The target is a bacterial toxin of the RelE/ParE family, part of a type II toxin-antitoxin system. The site spans its N-terminal strand and neighbouring helices, and the binder is a nanobody that meets it with CDR2 and CDR3.

Target sequence: MYRIKILPQAQKDLDRLQGKIFNAAKDEIVRLANNPRPYGALKLTNEDGYRVRIGSYRLLYRIDDKAKEVFIYRLKHRKEAYR

Starting nanobody: QVQLVESGGGLVQAGGSLRLSCAASGRTSSIDLMGWYRQAPGKQRELVAAIAPRDFAVYGDFVKGRFTISRGNAKNTVYLQMNSLSVEDTAVYYCAAEEDTGVIVIKLPEENVDYWGQGTQVTVSS

Every structure and binding effect here is predicted by a model, not measured in a laboratory. Numbering runs sequentially along each chain rather than by an antibody scheme. Each round edits the baseline, the best nanobody so far, and only improvements carry forward.

## Round 1: R54Y/N112V

Problem: Is R54Y/N112V predicted to bind more tightly or more loosely than the baseline?

Solution: Neither; predicted affinity is about the same. In CDR2, R54 forms a salt bridge with target D15. Tyrosine replaces it with a hydrogen bond and packing against target L14, D15 and F22, plausibly an even trade. In CDR3, V112 rests on target R3 as asparagine does.

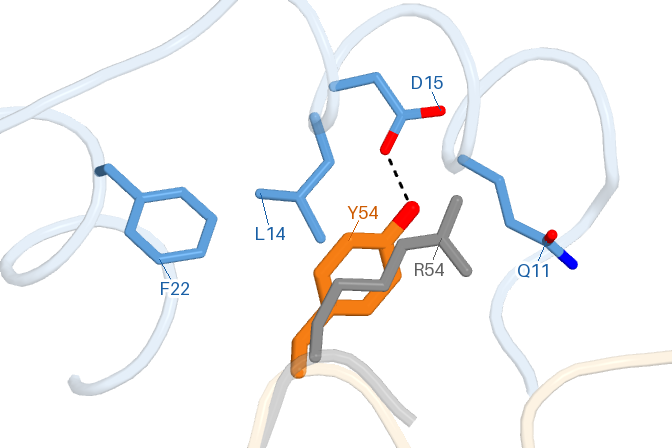
R54Y, with the old side chain gray, the new one orange and target Q11, L14, D15 and F22 blue. These views use one predicted model apiece and draw its polar contacts as dashes; a bond that most other predictions lack is treated as absent in the text.

## Round 2: P109E

Problem: Is P109E likely to hurt the interaction?

Solution: No, it probably stays the same. The CDR3 proline lies against target R3, while glutamate hardly reaches it despite their opposite charges. Binder K107 also loses its contact with that arginine.

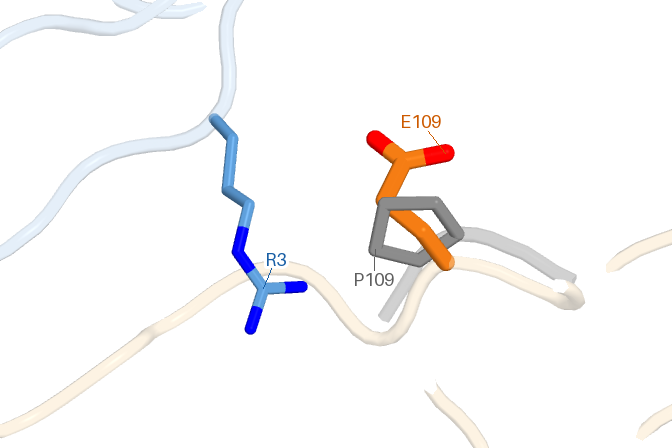
P109E beside target R3.

## Round 3: K107V/L108M

Problem: What is the expected outcome of K107V/L108M?

Solution: Probably much better binding, and both CDR3 edits join the baseline. V107 keeps lysine's contacts with target M1 and R3, adding packing on Y2 and a backbone hydrogen bond to R3. M108 only grazes R3, where leucine has no steady contact. Binder V103 and I106 gain packing on target P8 and I6, respectively. Removing a positive charge beside an arginine may help, but neither edit is tested alone.

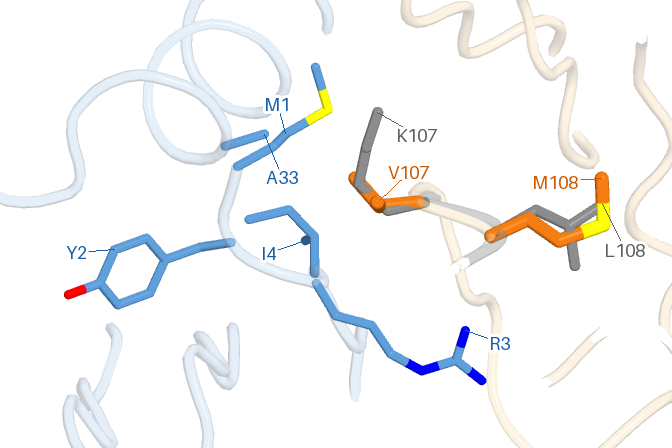
K107V/L108M with target M1, Y2, R3, I4 and A33.

## Round 4: R54K/I106T

Problem: Does R54K/I106T model as a stronger binder or a weaker one?

Solution: A far weaker one. K54 loses arginine's links to target D15 and K26. In CDR3, I106 pairs backbone to backbone with target I4 and packs against I4 and I6; the smaller, polar threonine instead hydrogen bonds to target Q11. Either edit could be behind the shifted pose.

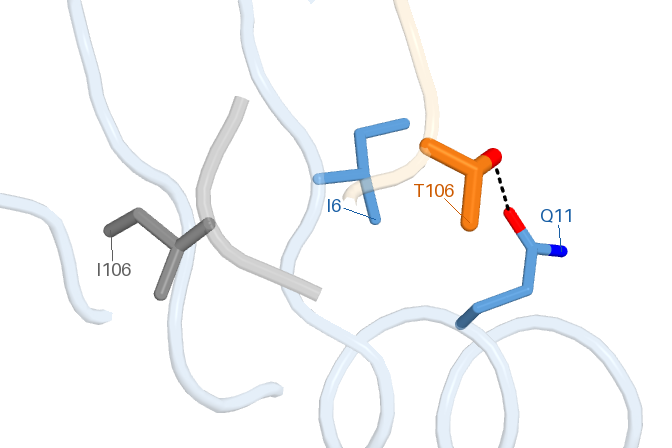
I106T near target I6 and Q11, with the old binder laid onto the new pose.

## Round 5: F56Y/V107E

Problem: Gain, loss or no change from F56Y/V107E?

Solution: A large predicted loss, with no reliable placement of the nanobody. In the baseline, CDR2's F56 nestles among target I6, L14, K26 and I29. A hydroxyl may suit that largely greasy patch poorly, and glutamate may spoil V107's packing.

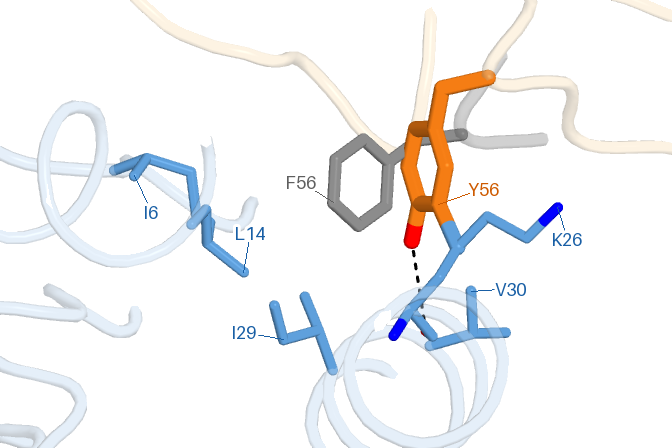
F56Y among target I6, L14, K26, I29 and V30.

## Round 6: V103G/V105T/P109L

Problem: Is V103G/V105T/P109L expected to bind more tightly or more loosely?

Solution: More loosely. V103 covers target K5, L7 and P8, whereas glycine, lacking a side chain, only skims I6 and Q11. The other two CDR3 positions still touch target R3, making glycine the likeliest cause.

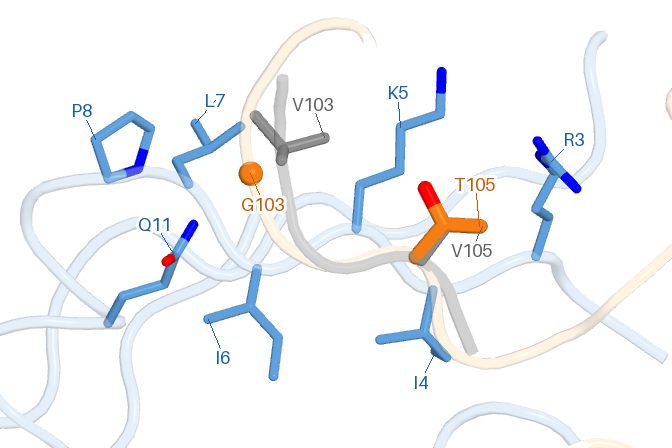
V103G/V105T along target R3 through P8 and Q11.

## Round 7: A57F/V103W

Problem: Is A57F/V103W likely to hurt binding?

Solution: Yes, it likely does. Tryptophan keeps valine's contacts with target K5 and L7 but loses P8. In CDR2, F57 merely brushes target V30, like alanine, so the extra bulk appears to buy nothing.

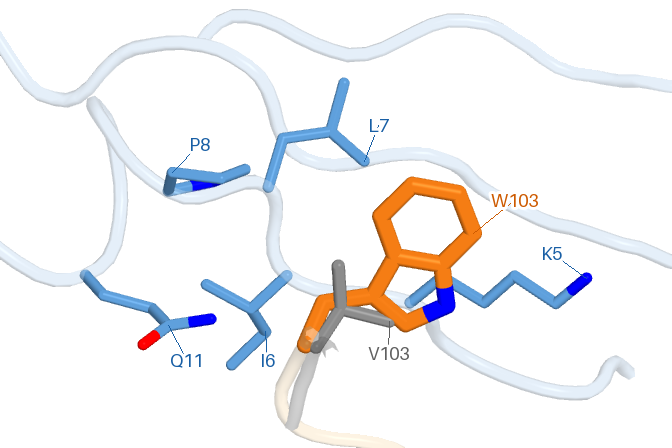
V103W with target K5, I6, L7, P8 and Q11.

## Round 8: I106V/V107L

Problem: What should we expect from I106V/V107L?

Solution: Probably much weaker binding. V106, one carbon smaller, keeps the backbone pairing with target I4 but no longer reaches I6. L107 holds target M1 and R3 but loses Y2. Even conservative edits seem to disturb this close fit.

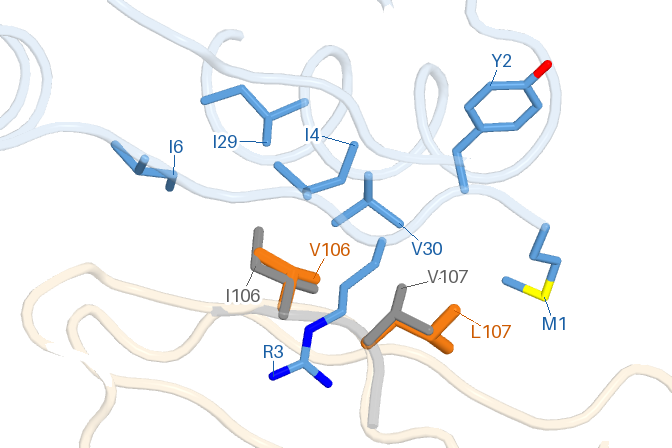
I106V/V107L near target M1, Y2, R3, I4 and I6.

## Round 9: A57Y/E98W

Problem: Which better describes A57Y/E98W, stronger or weaker than the baseline?

Solution: Far weaker in the prediction, which yields no trustworthy pose. Tryptophan cannot reproduce the salt bridge from CDR3's E98 to target R3. That is a plausible cause, though the bulky tyrosine at 57 may contribute.

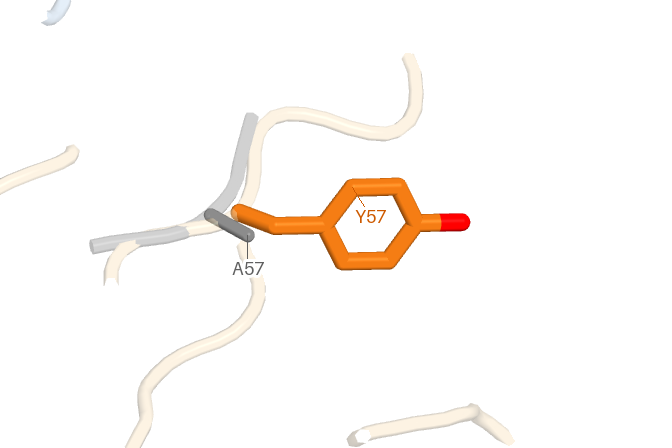
A57Y, with no target residue close enough to draw.

## Round 10: Y59R

Problem: Gain, loss or no change from Y59R?

Solution: A predicted loss. Both side chains at this CDR2 position make only glancing contact with target M1, so the contacts do not explain it.

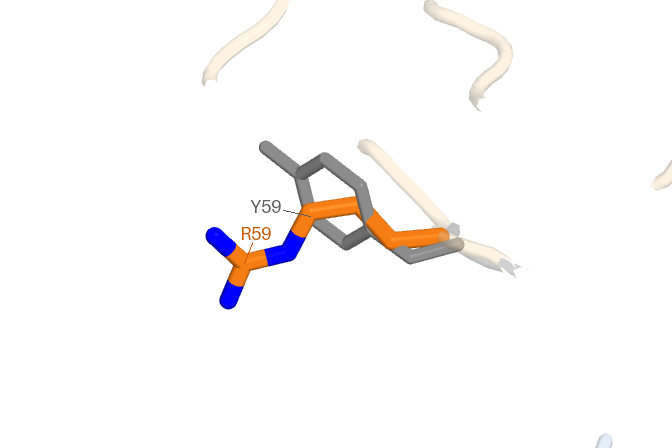
Y59R, with no target residue within drawing range.

## Round 11: P109E

Problem: On the current baseline, is P109E predicted to tighten or loosen binding?

Solution: Tighten it, and the edit is kept. Glutamate now preserves proline's packing against target R3 and adds a salt bridge to it. The same edit is neutral in round 2, before K107V/L108M, so context matters. Perhaps those neighbours position the loop so the charges can meet.

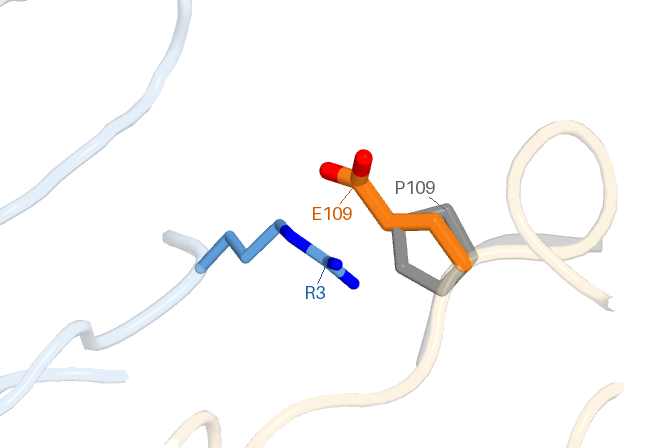
P109E next to target R3.

## Round 12: D100S/T101D/V105T

Problem: Would D100S/T101D/V105T be likely to harm the interaction?

Solution: No, it is predicted to help, and all three CDR3 edits enter the baseline. Where T101 has no steady contact, aspartate forms a salt bridge with target K5. Position 100 stays off the interface, and T105 rests on target R3 as valine does. Binder V103 regains target P8, lost in round 11, while binder V58 slips from target V30. The new charge pair is the likeliest contributor, though it is not isolated.

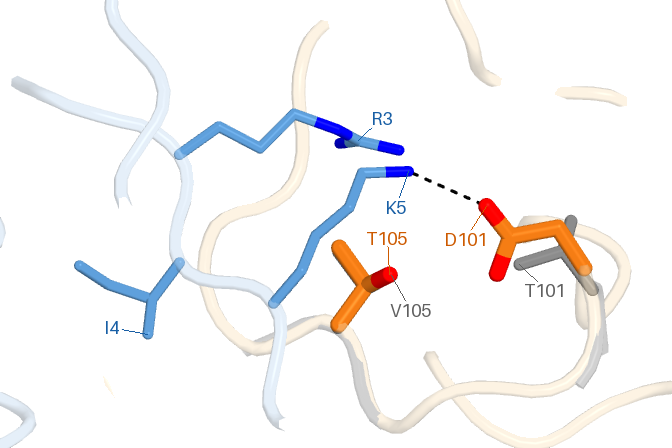
T101D/V105T with target R3, I4 and K5.

## Round 13: G102N/V103G/N112D

Problem: What is the expected effect of G102N/V103G/N112D?

Solution: Probably greatly diminished binding. D112 adds a salt bridge to target R3, and N102 just brushes target L7 and P8. But G103 again gives up valine's packing, and binder I104 and I106 both stop packing against target I6. An extra charge pair apparently cannot repay that much hydrophobic contact.

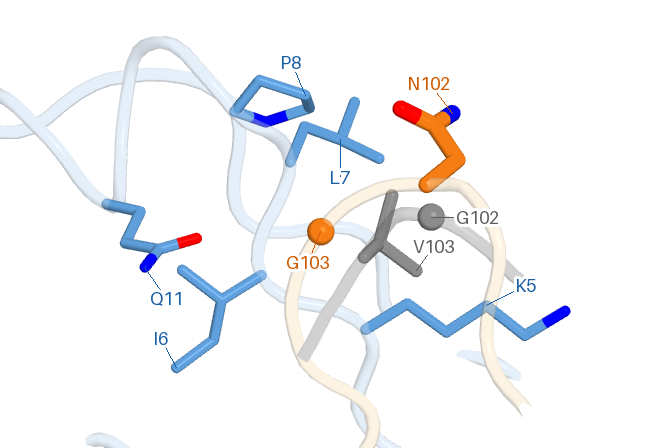
G102N/V103G near target K5, I6, L7, P8 and Q11.

## Round 14: L33I/V58F/V107L

Problem: Is L33I/V58F/V107L modelled as a stronger or a weaker binder?

Solution: A much weaker one. CDR1 position 33 still lacks steady contact, CDR2 position 58 still grazes target V30, and L107 keeps valine's partners. Binder V103 loses target P8, which hardly explains so large a drop.

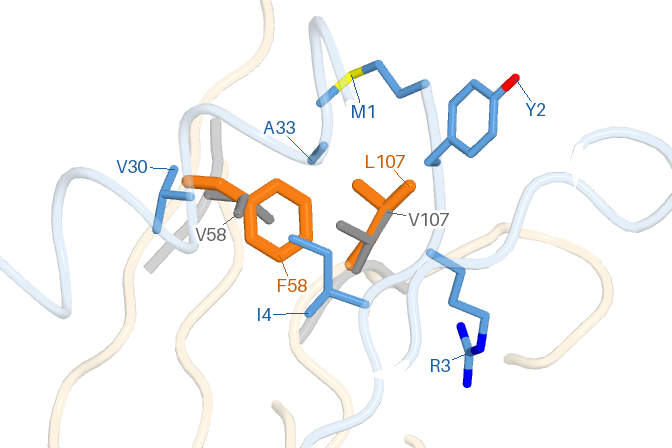
V58F/V107L with target M1 through I4, V30 and A33.

## Round 15: R54S/I104E/V107W

Problem: Gain, loss or no change from R54S/I104E/V107W?

Solution: A large predicted loss, with no dependable pose. Serine cannot form R54's salt bridge with target D15. I104 pairs with the backbone of target I6 and packs against I6 and Q11, a setting that may resist a charge. Tryptophan may also crowd position 107.

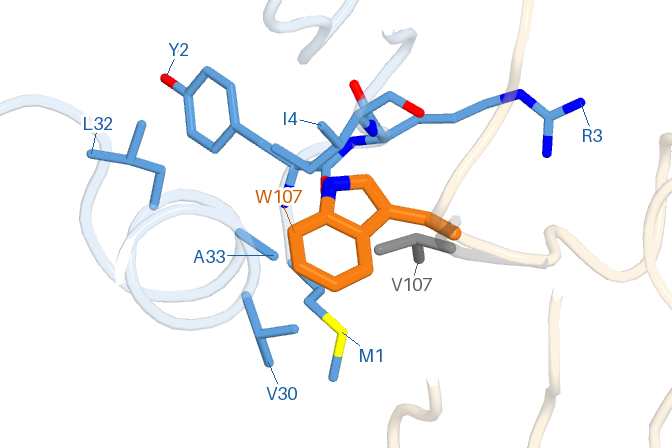
V107W near target M1 through I4, V30, L32 and A33, with the variant laid onto the earlier pose.

## Round 16: V107L

Problem: Is V107L alone predicted to bind more tightly or more loosely?

Solution: More loosely. Leucine keeps the packing on target M1 and R3 and the backbone hydrogen bond to R3, yet binder V103 again loses target P8. Compact, beta-branched valine favors an extended backbone and may seat the whole loop better.

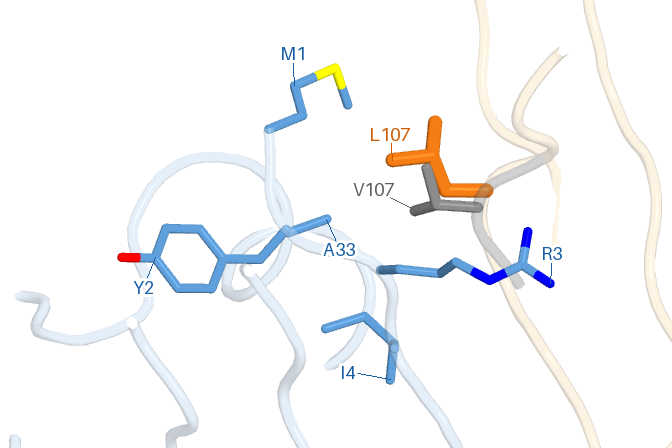
V107L beside target M1, Y2, R3, I4 and A33.

## What this target wants

The best design comes from round 12. It carries D100S/T101D/V105T/K107V/L108M/P109E and is predicted to bind far better than the start.

Final nanobody: QVQLVESGGGLVQAGGSLRLSCAASGRTSSIDLMGWYRQAPGKQRELVAAIAPRDFAVYGDFVKGRFTISRGNAKNTVYLQMNSLSVEDTAVYYCAAEESDGVITIVMEEENVDYWGQGTQVTVSS

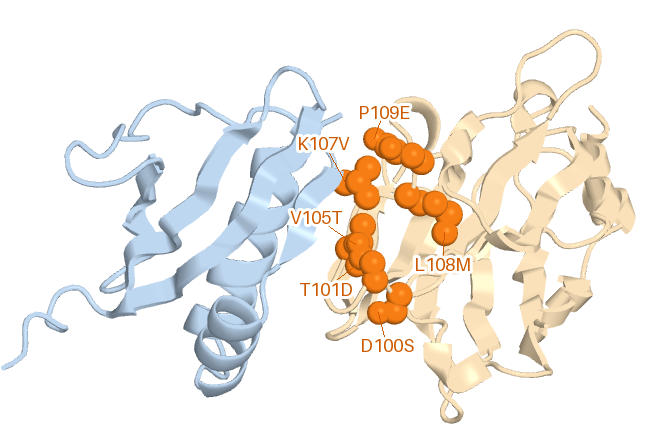
The final complex, with the target pale blue, the binder pale orange and side chains that differ from the start as orange spheres.

The predictions favor a CDR3 lying along the target's first strand, with binder I104 and I106 pairing with the backbones of target I6 and I4. They prefer closely sized hydrophobic side chains here, including valine at 103 and 107, while 105 accepts threonine.

Around that core, they favor acids that reach the target's positive charges: binder E98 and E109 for target R3, and binder D101 for target K5. In CDR2, F56 covers a hydrophobic patch and R54 engages target D15, where tyrosine may also serve.

The predictions argue against glycine or tryptophan at binder position 103, a smaller residue at 106, and leucine, tryptophan or a charge at 107. Of these, only V107L is tested alone. Added aromatic bulk at 57 or 58 shows no predicted benefit, nor does gaining a salt bridge while giving up the strand's packing.